The target is an Hpt domain-containing protein from an uncultured Desulfovibrio sp.

Target sequence: MGEHFLDVKEALPRVGGNETLYRKLLGTFMEDERETAVQVEGALRNDDRDTAWKLVHNLKGAAANLGAKPLASAAFELEMAIRAGADTAALLGRFSRTLTDTLVAMATYRSA

Starting nanobody, numbered sequentially along the chain: EVQLVESGGGLVQAGGSLRLSCVASGITLSSYGMAWYRQPPGNERDWVATIGIEITLYADSVKGRFTVSRDNAKNTLYLQMNSLEPEDTATYYCWDVIGNIWGQGTLVTVSS

Predicted structure:
Amino acid sequence: MGEHFLDVKEALPRVGGNETLYRKLLGTFMEDERETAVQVEGALRNDDRDTAWKLVHNLKGAAANLGAKPLASAAFELEMAIRAGADTAALLGRFSRTLTDTLVAMATYRSA
Amino acid sequence: EVQLVESGGGLVQAGGSLRLSCVASGITLSSYGMAWYRQPPGNERDWVATIGIEITLYADSVKGRFTVSRDNAKNTLYLQMNSLEPEDTATYYCWDVIGNIWGQGTLVTVSS
């Protein structure tokens, strides 16, 4: 269940199997990104598509590197809609929900 | 002025049950990413349970005995603890994983 949101087996080799470093990187991601969905929503409400895109694009890259595949996919879909000027409401909702469960999975892994 | 306030702790005999509550004030529980932790006397804080939107996880030591849930109408997170053991003695904390806000804790003492 938590493995759906965070593929540790794929990501851990990228840090040489160093689990201590991986846990630190997860903590940094959580600190950096816990407000991101709210910030993206605010930027879109203000018609600041450039800020919204940058926030989602940066999160996508970090999520992919850490093995957070569903989040990276939701971020990719959202960033493409932002760039195209398409409707973002449903994609933002899915992005926000996926971010929540991804952060929860990361917190759990760091504690286990 | 965001606060999480745990309650429901106390003295209970082994085999008993207790329900802890965590009430959020000054903020709606954001995005449903919450956790319970506990700190046994003289020990480090240990993860107990985590609840997200689609994810619910438990530490192996509490599986089958503890249940985390939430009541959004009351802005409250619960931890139902059954079949309590002396090893469950700890100060229990709730944590808003997304907002990074900790409660002040509620003490549970399980006597043999």

All structures and outcomes here are computed, with each predicted complex judged at its interface, and none is measured.

## Design 1: E54N

The nanobody's E54, in CDR2, hydrogen-bonds through its backbone to target D101, which puts two negative side chains close together. Replacing it with asparagine leaves predicted affinity about the same. N54 keeps the backbone bond and removes the like-charge pairing, so that repulsion seems to cost little here. The starting design remains the reference, the best so far.

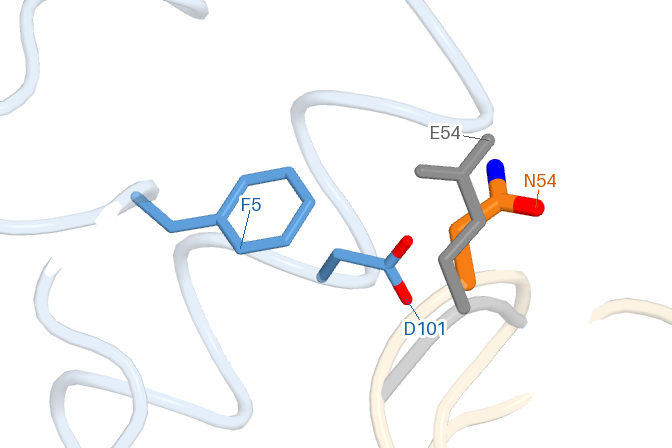
E54N near target F5 and D101, with the old side chain in gray, the new one in orange and target residues in blue. Each close-up shows one of several predicted models, with close polar atoms joined by dashes; the text goes by what most predictions agree on, which may be fewer bonds.

## Design 2: S31L and I51F

Both nanobody positions are peripheral: S31 in CDR1 grazes target T100, and I51 in CDR2 grazes target V104. With both enlarged, the modelled interface is essentially unchanged. L31 still only brushes T100, and F51 makes no consistent contact, so the added hydrophobic bulk apparently finds nothing to pack against. Neither mutation is kept.

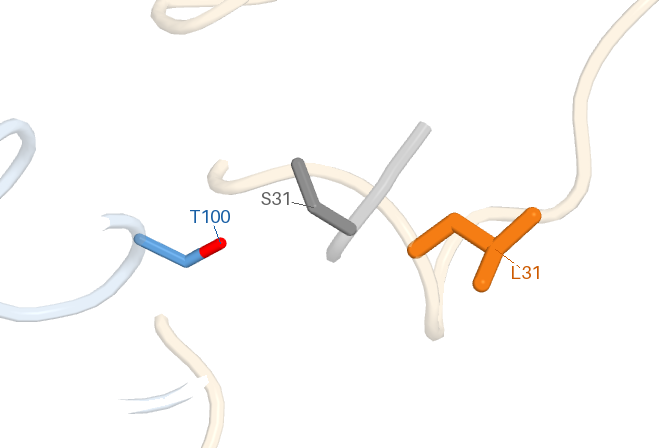
S31L beside target T100.

## Design 3: W95F and N100L

In the nanobody's CDR3, W95 rests on target A107, while N100 lies just within reach of target R34. The paired mutations make no appreciable difference to predicted binding. The smaller F95 loses steady contact with the target, whereas L100 now packs against R34. A loss and a gain may cancel, or both may be minor. The reference stays as it is.

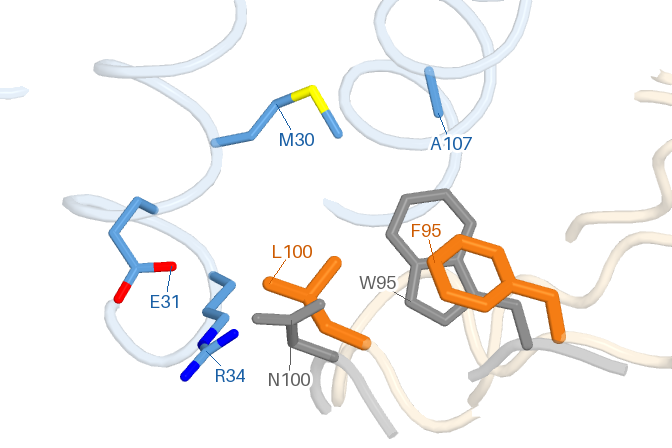
W95F and N100L with target M30, E31, R34 and A107.

## Design 4: L57K

L57, in the nanobody's CDR2, packs against target T108. With lysine there, the modelled interface improves. K57 also packs on T108 and forms no new salt bridge, so the contacts do not explain the gain. Lysine may suit a partly exposed site, where its carbon chain can cover the threonine while its charged tip stays in water. This design becomes the reference.

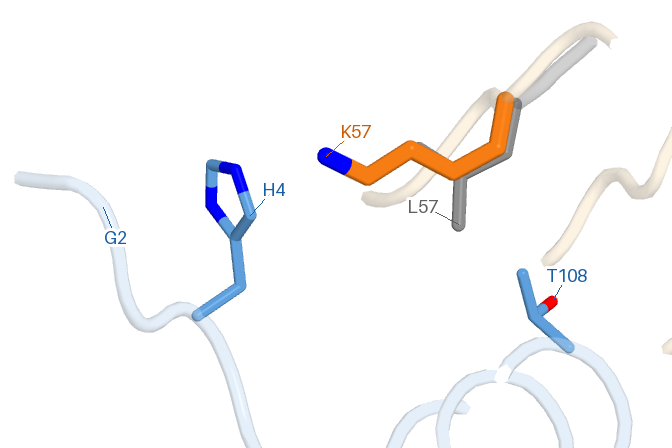
L57K with target G2, H4 and T108.

## Design 5: T50Q

The nanobody's T50, in CDR2, packs on target V104 and hydrogen-bonds to target T108. Glutamine in its place is predicted to impair binding severely. No reliable pose emerges, so there are no new contacts to read. Threonine offers a methyl group and a hydroxyl close to the backbone, and the longer glutamine probably cannot fit the same space against the helix. T50 stays.

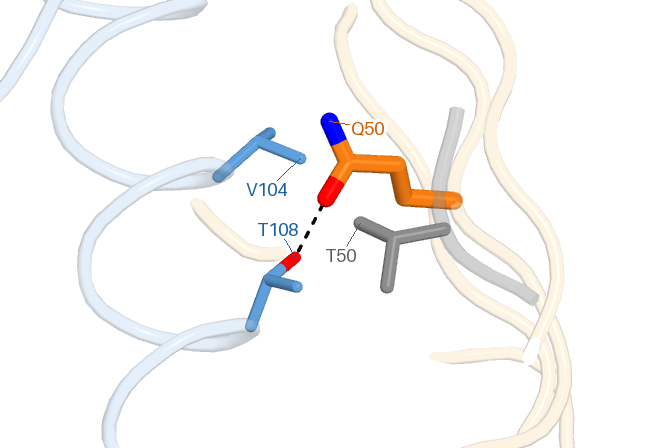
T50Q with target V104 and T108.

## Design 6: Y32F and G99V

The nanobody's Y32, in CDR1, brushes target T100, and its G99, in CDR3, brushes target R34. Predicted affinity holds level when both are mutated. F32 remains marginal and V99 has no steady contact, although the nanobody's neighboring N100 now packs on R34. Neither the tyrosine hydroxyl nor the glycine's flexibility appears essential. The pair is not carried forward.

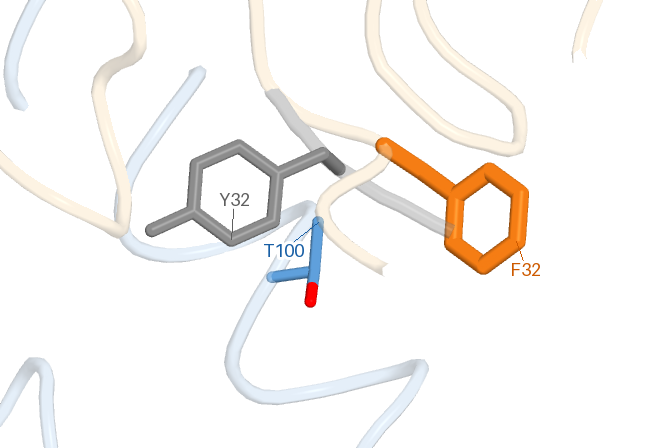
Y32F beside target T100.

## Design 7: I53G and I55V

These mutations shrink two isoleucines in the nanobody's CDR2. I53 packs on target R97 and T100 and makes a backbone hydrogen bond to D101, while I55 lies against target F5, D101, V104 and A105. The modelled interface deteriorates sharply, and the nanobody no longer has a dependable placement. Lost packing and a floppier loop are plausible causes, but the damage cannot be assigned to either mutation alone. Both isoleucines stay.

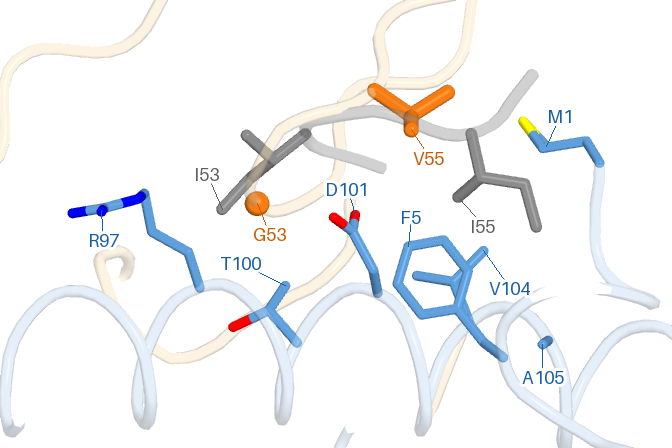
I53G and I55V with target M1, F5, R97, T100, D101, V104 and A105.

## Design 8: S31Y and I53K

Here the nanobody's S31, at the fringe of target T100, becomes tyrosine, and its I53, which sits on target R97 and T100, becomes lysine. Predicted affinity is far lower, and the model cannot settle on a pose. Lysine would bring a positive charge next to R97 and give up isoleucine's branched surface, although the bulky tyrosine could also contribute. Both mutations are dropped.

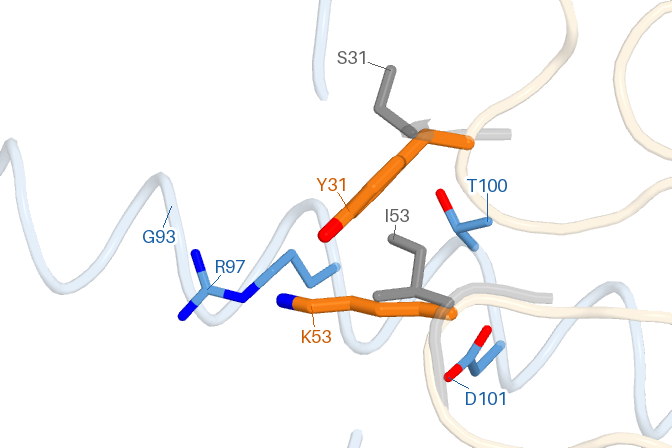
S31Y and I53K laid onto the reference pose, with target G93, R97, T100 and D101.

## Design 9: I53V

This mutation removes a single carbon from the nanobody's I53, which packs on target R97 and T100 and is backbone-bonded to D101. The change is predicted to impair binding. V53 keeps the same partners and the hydrogen bond, so the loss is not obvious from the contacts. The shorter side chain probably covers the arginine's aliphatic stem and the threonine less fully. The reference keeps I53.

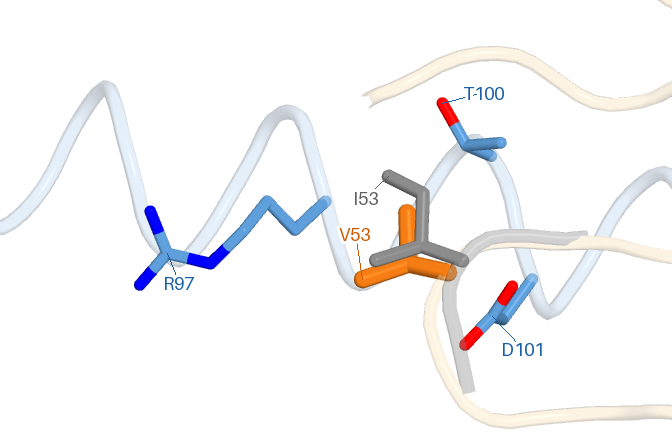
I53V with target R97, T100 and D101.

## Design 10: E54V

Valine replaces the nanobody's E54, the acidic residue whose backbone bonds to target D101. The modelled interface deteriorates badly. Yet V54 keeps that bond, removes the like-charge pairing and packs on target F5, so the contacts do not account for the result. Since glutamate and asparagine are both tolerated, the position may need a polar side chain, or valine's branching next to the backbone may strain the loop. The mutation is discarded.

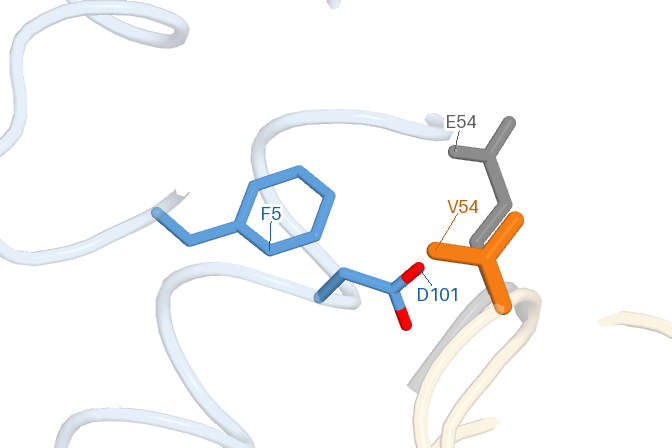
E54V with target F5 and D101.

## Design 11: V97I

In the reference, V97 of the nanobody's CDR3 packs on target V104. Lengthening it to isoleucine gives higher predicted affinity. I97 keeps V104 and also reaches target A107, about one helical turn away. The extra carbon likely fills space over this nonpolar patch, where alanine's small side chain leaves room. The new reference carries L57K and V97I.

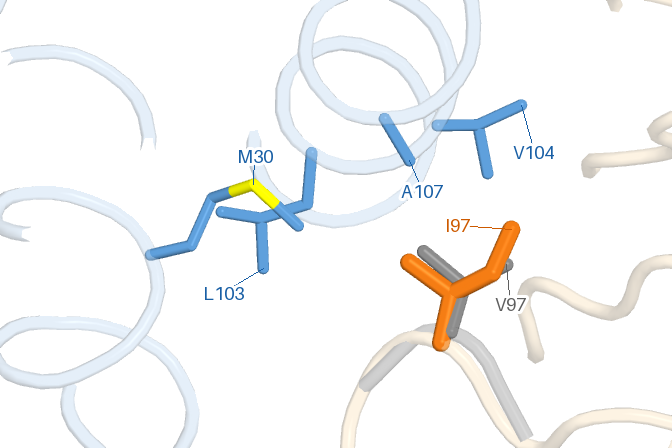
V97I with target M30, L103, V104 and A107.

## Design 12: Y32A

The nanobody's Y32 has only a glancing contact with target T100. Cutting it back to alanine is predicted to improve binding. A32 is just as marginal, so direct contacts offer no explanation. Because phenylalanine changed little in design 6, the benefit may come from removing the ring, perhaps letting nearby loops settle against the target. Y32A joins the reference.

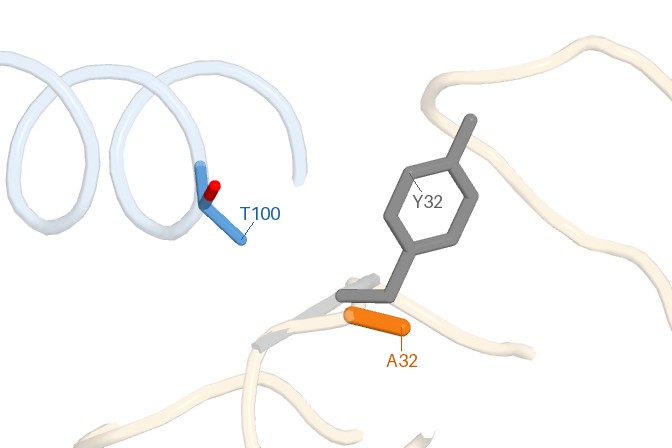
Y32A beside target T100.

## Design 13: I53P

Proline replaces the nanobody's I53, which packs on target R97 and T100 and hydrogen-bonds through its backbone to D101. Predicted affinity is lower. P53 packs on T100 and D101 but loses both R97 and the bond, while the nanobody's I55 gains a backbone bond to D101. Proline has no amide hydrogen to donate and a short reach, and the rearranged bonding apparently does not compensate. I53 is retained.

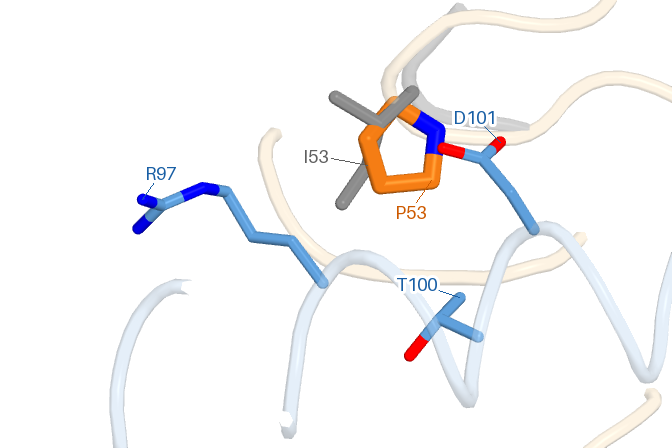
I53P with target R97, T100 and D101.

## Design 14: I55T

The nanobody's I55 lies between target F5 and the helix bearing D101, V104 and A105. With threonine there, the modelled interface deteriorates. T55 gives up all of those contacts and packs only on target G2. A smaller, more polar side chain is probably a poor match for this largely hydrophobic site. The reference is unchanged.

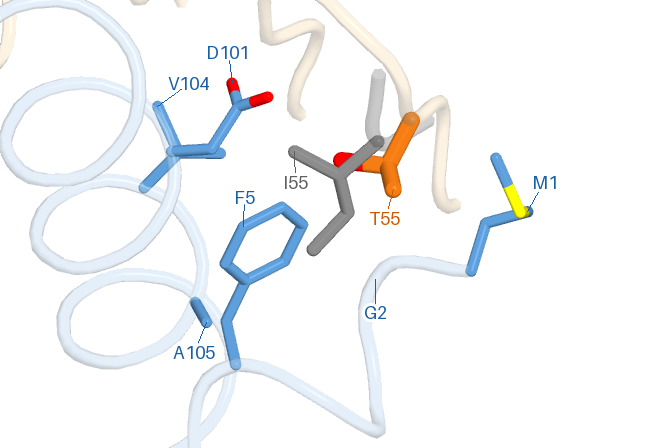
I55T with target M1, G2, F5, D101, V104 and A105.

## Design 15: S31R and K57T

The nanobody's S31 skims target T100, and its K57 packs on target T108. Together, the two mutations are predicted to impair binding. R31 only grazes target S96 and T100, T57 still packs on T108, and the nanobody's I55 loses its packing on D101. Giving up the lysine that helped in design 4 is a plausible cause, but an effect of the arginine cannot be excluded. Neither is kept.

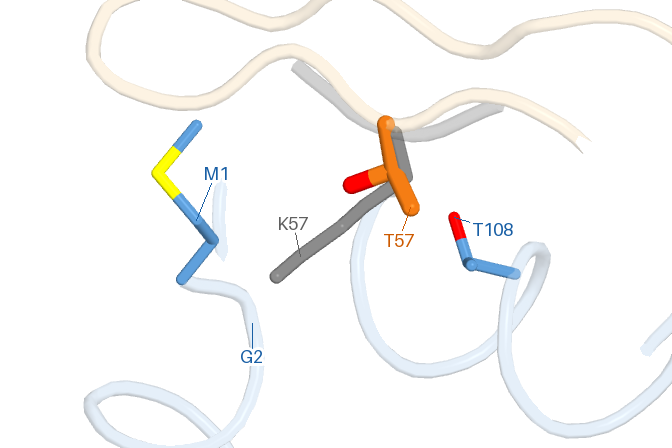
K57T with target M1, G2 and T108.

## Design 16: E54N and I98V

In the reference, the nanobody's E54 packs on target F5 and makes its backbone bond to the like-charged D101. Its I98, in CDR3, packs on target R34, T100 and L103, with a backbone hydrogen bond to R34. When both are mutated, the modelled interface improves.

N54 and V98 keep those contacts, the like-charge pairing disappears, and the nanobody's I97 now also packs on target L103. The smaller V98 may let CDR3 seat more closely. E54N alone made no difference in design 1, but the background has since changed, so neither mutation can take sole credit. Both enter the reference.

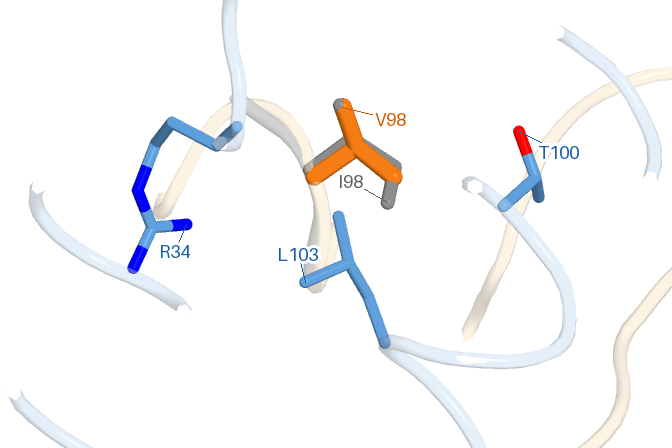
I98V with target R34, T100 and L103.

## Design 17: G33D

G33, in the nanobody's CDR1, makes faint contact with target T100 and V104. Aspartate there sends predicted affinity far lower, with no trustworthy pose. The light contact may reflect glycine's lack of a side chain more than any spare room. Aspartate would likely crowd the helix and bury a negative charge near target D101. G33 stays.

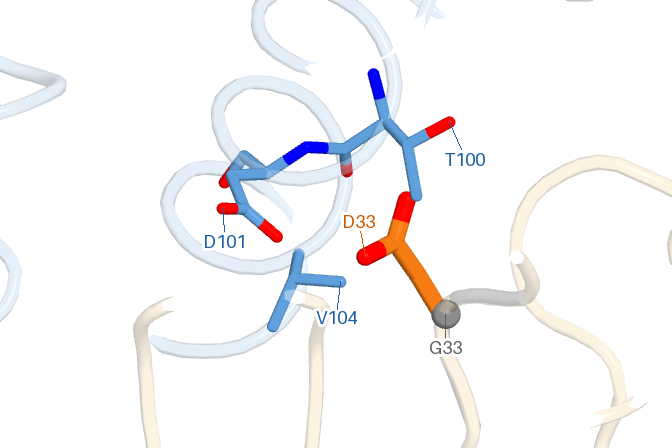
G33D laid onto the reference pose, with target T100, D101 and V104.

## The resulting design

The best overall is design 16, which carries Y32A, E54N, L57K, V97I and I98V. Its interface is confidently modelled, and its predicted affinity is far higher than that of the starting nanobody.

Final sequence: EVQLVESGGGLVQAGGSLRLSCVASGITLSSAGMAWYRQPPGNERDWVATIGINITKYADSVKGRFTVSRDNAKNTLYLQMNSLEPEDTATYYCWDIVGNIWGQGTLVTVSS

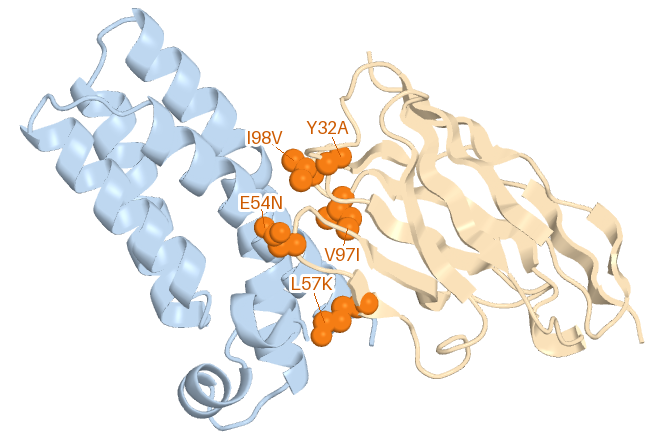
The final complex, with the target in pale blue, the nanobody in pale orange and side chains that differ from the start as orange spheres.

## What the predictions favor

The predictions favor a binder that covers the target's helical face from R97 to S111, with F5 on one flank and R34 on the other. In CDR2, they favor isoleucine at 53 against target R97 and T100, and at 55 against target F5, V104 and A105. Between them, asparagine or glutamate at 54 keeps a backbone bond to target D101. Beside target T108, the preferred binder residues are a compact, hydrogen-bonding threonine at 50 and lysine at 57.

In CDR3, the models favor isoleucine at 97 over target L103, V104 and A107. Valine at 98, tested only alongside N54, packs on target R34, T100 and L103 and bonds to R34 through its backbone. The binder's W95 covers target A107, though its importance is uncertain. Framework Y37 and W47 hold the end of the helix around target T108 and S111, but neither was varied.

In CDR1, small residues fare best in the predictions, with alanine at 32 and glycine at 33, and no design that enlarges position 31 shows a gain. The changes to avoid in the binder are shortening I53 or making it proline, making I55 smaller and polar, and placing valine at 54, glutamine at 50 or aspartate at 33.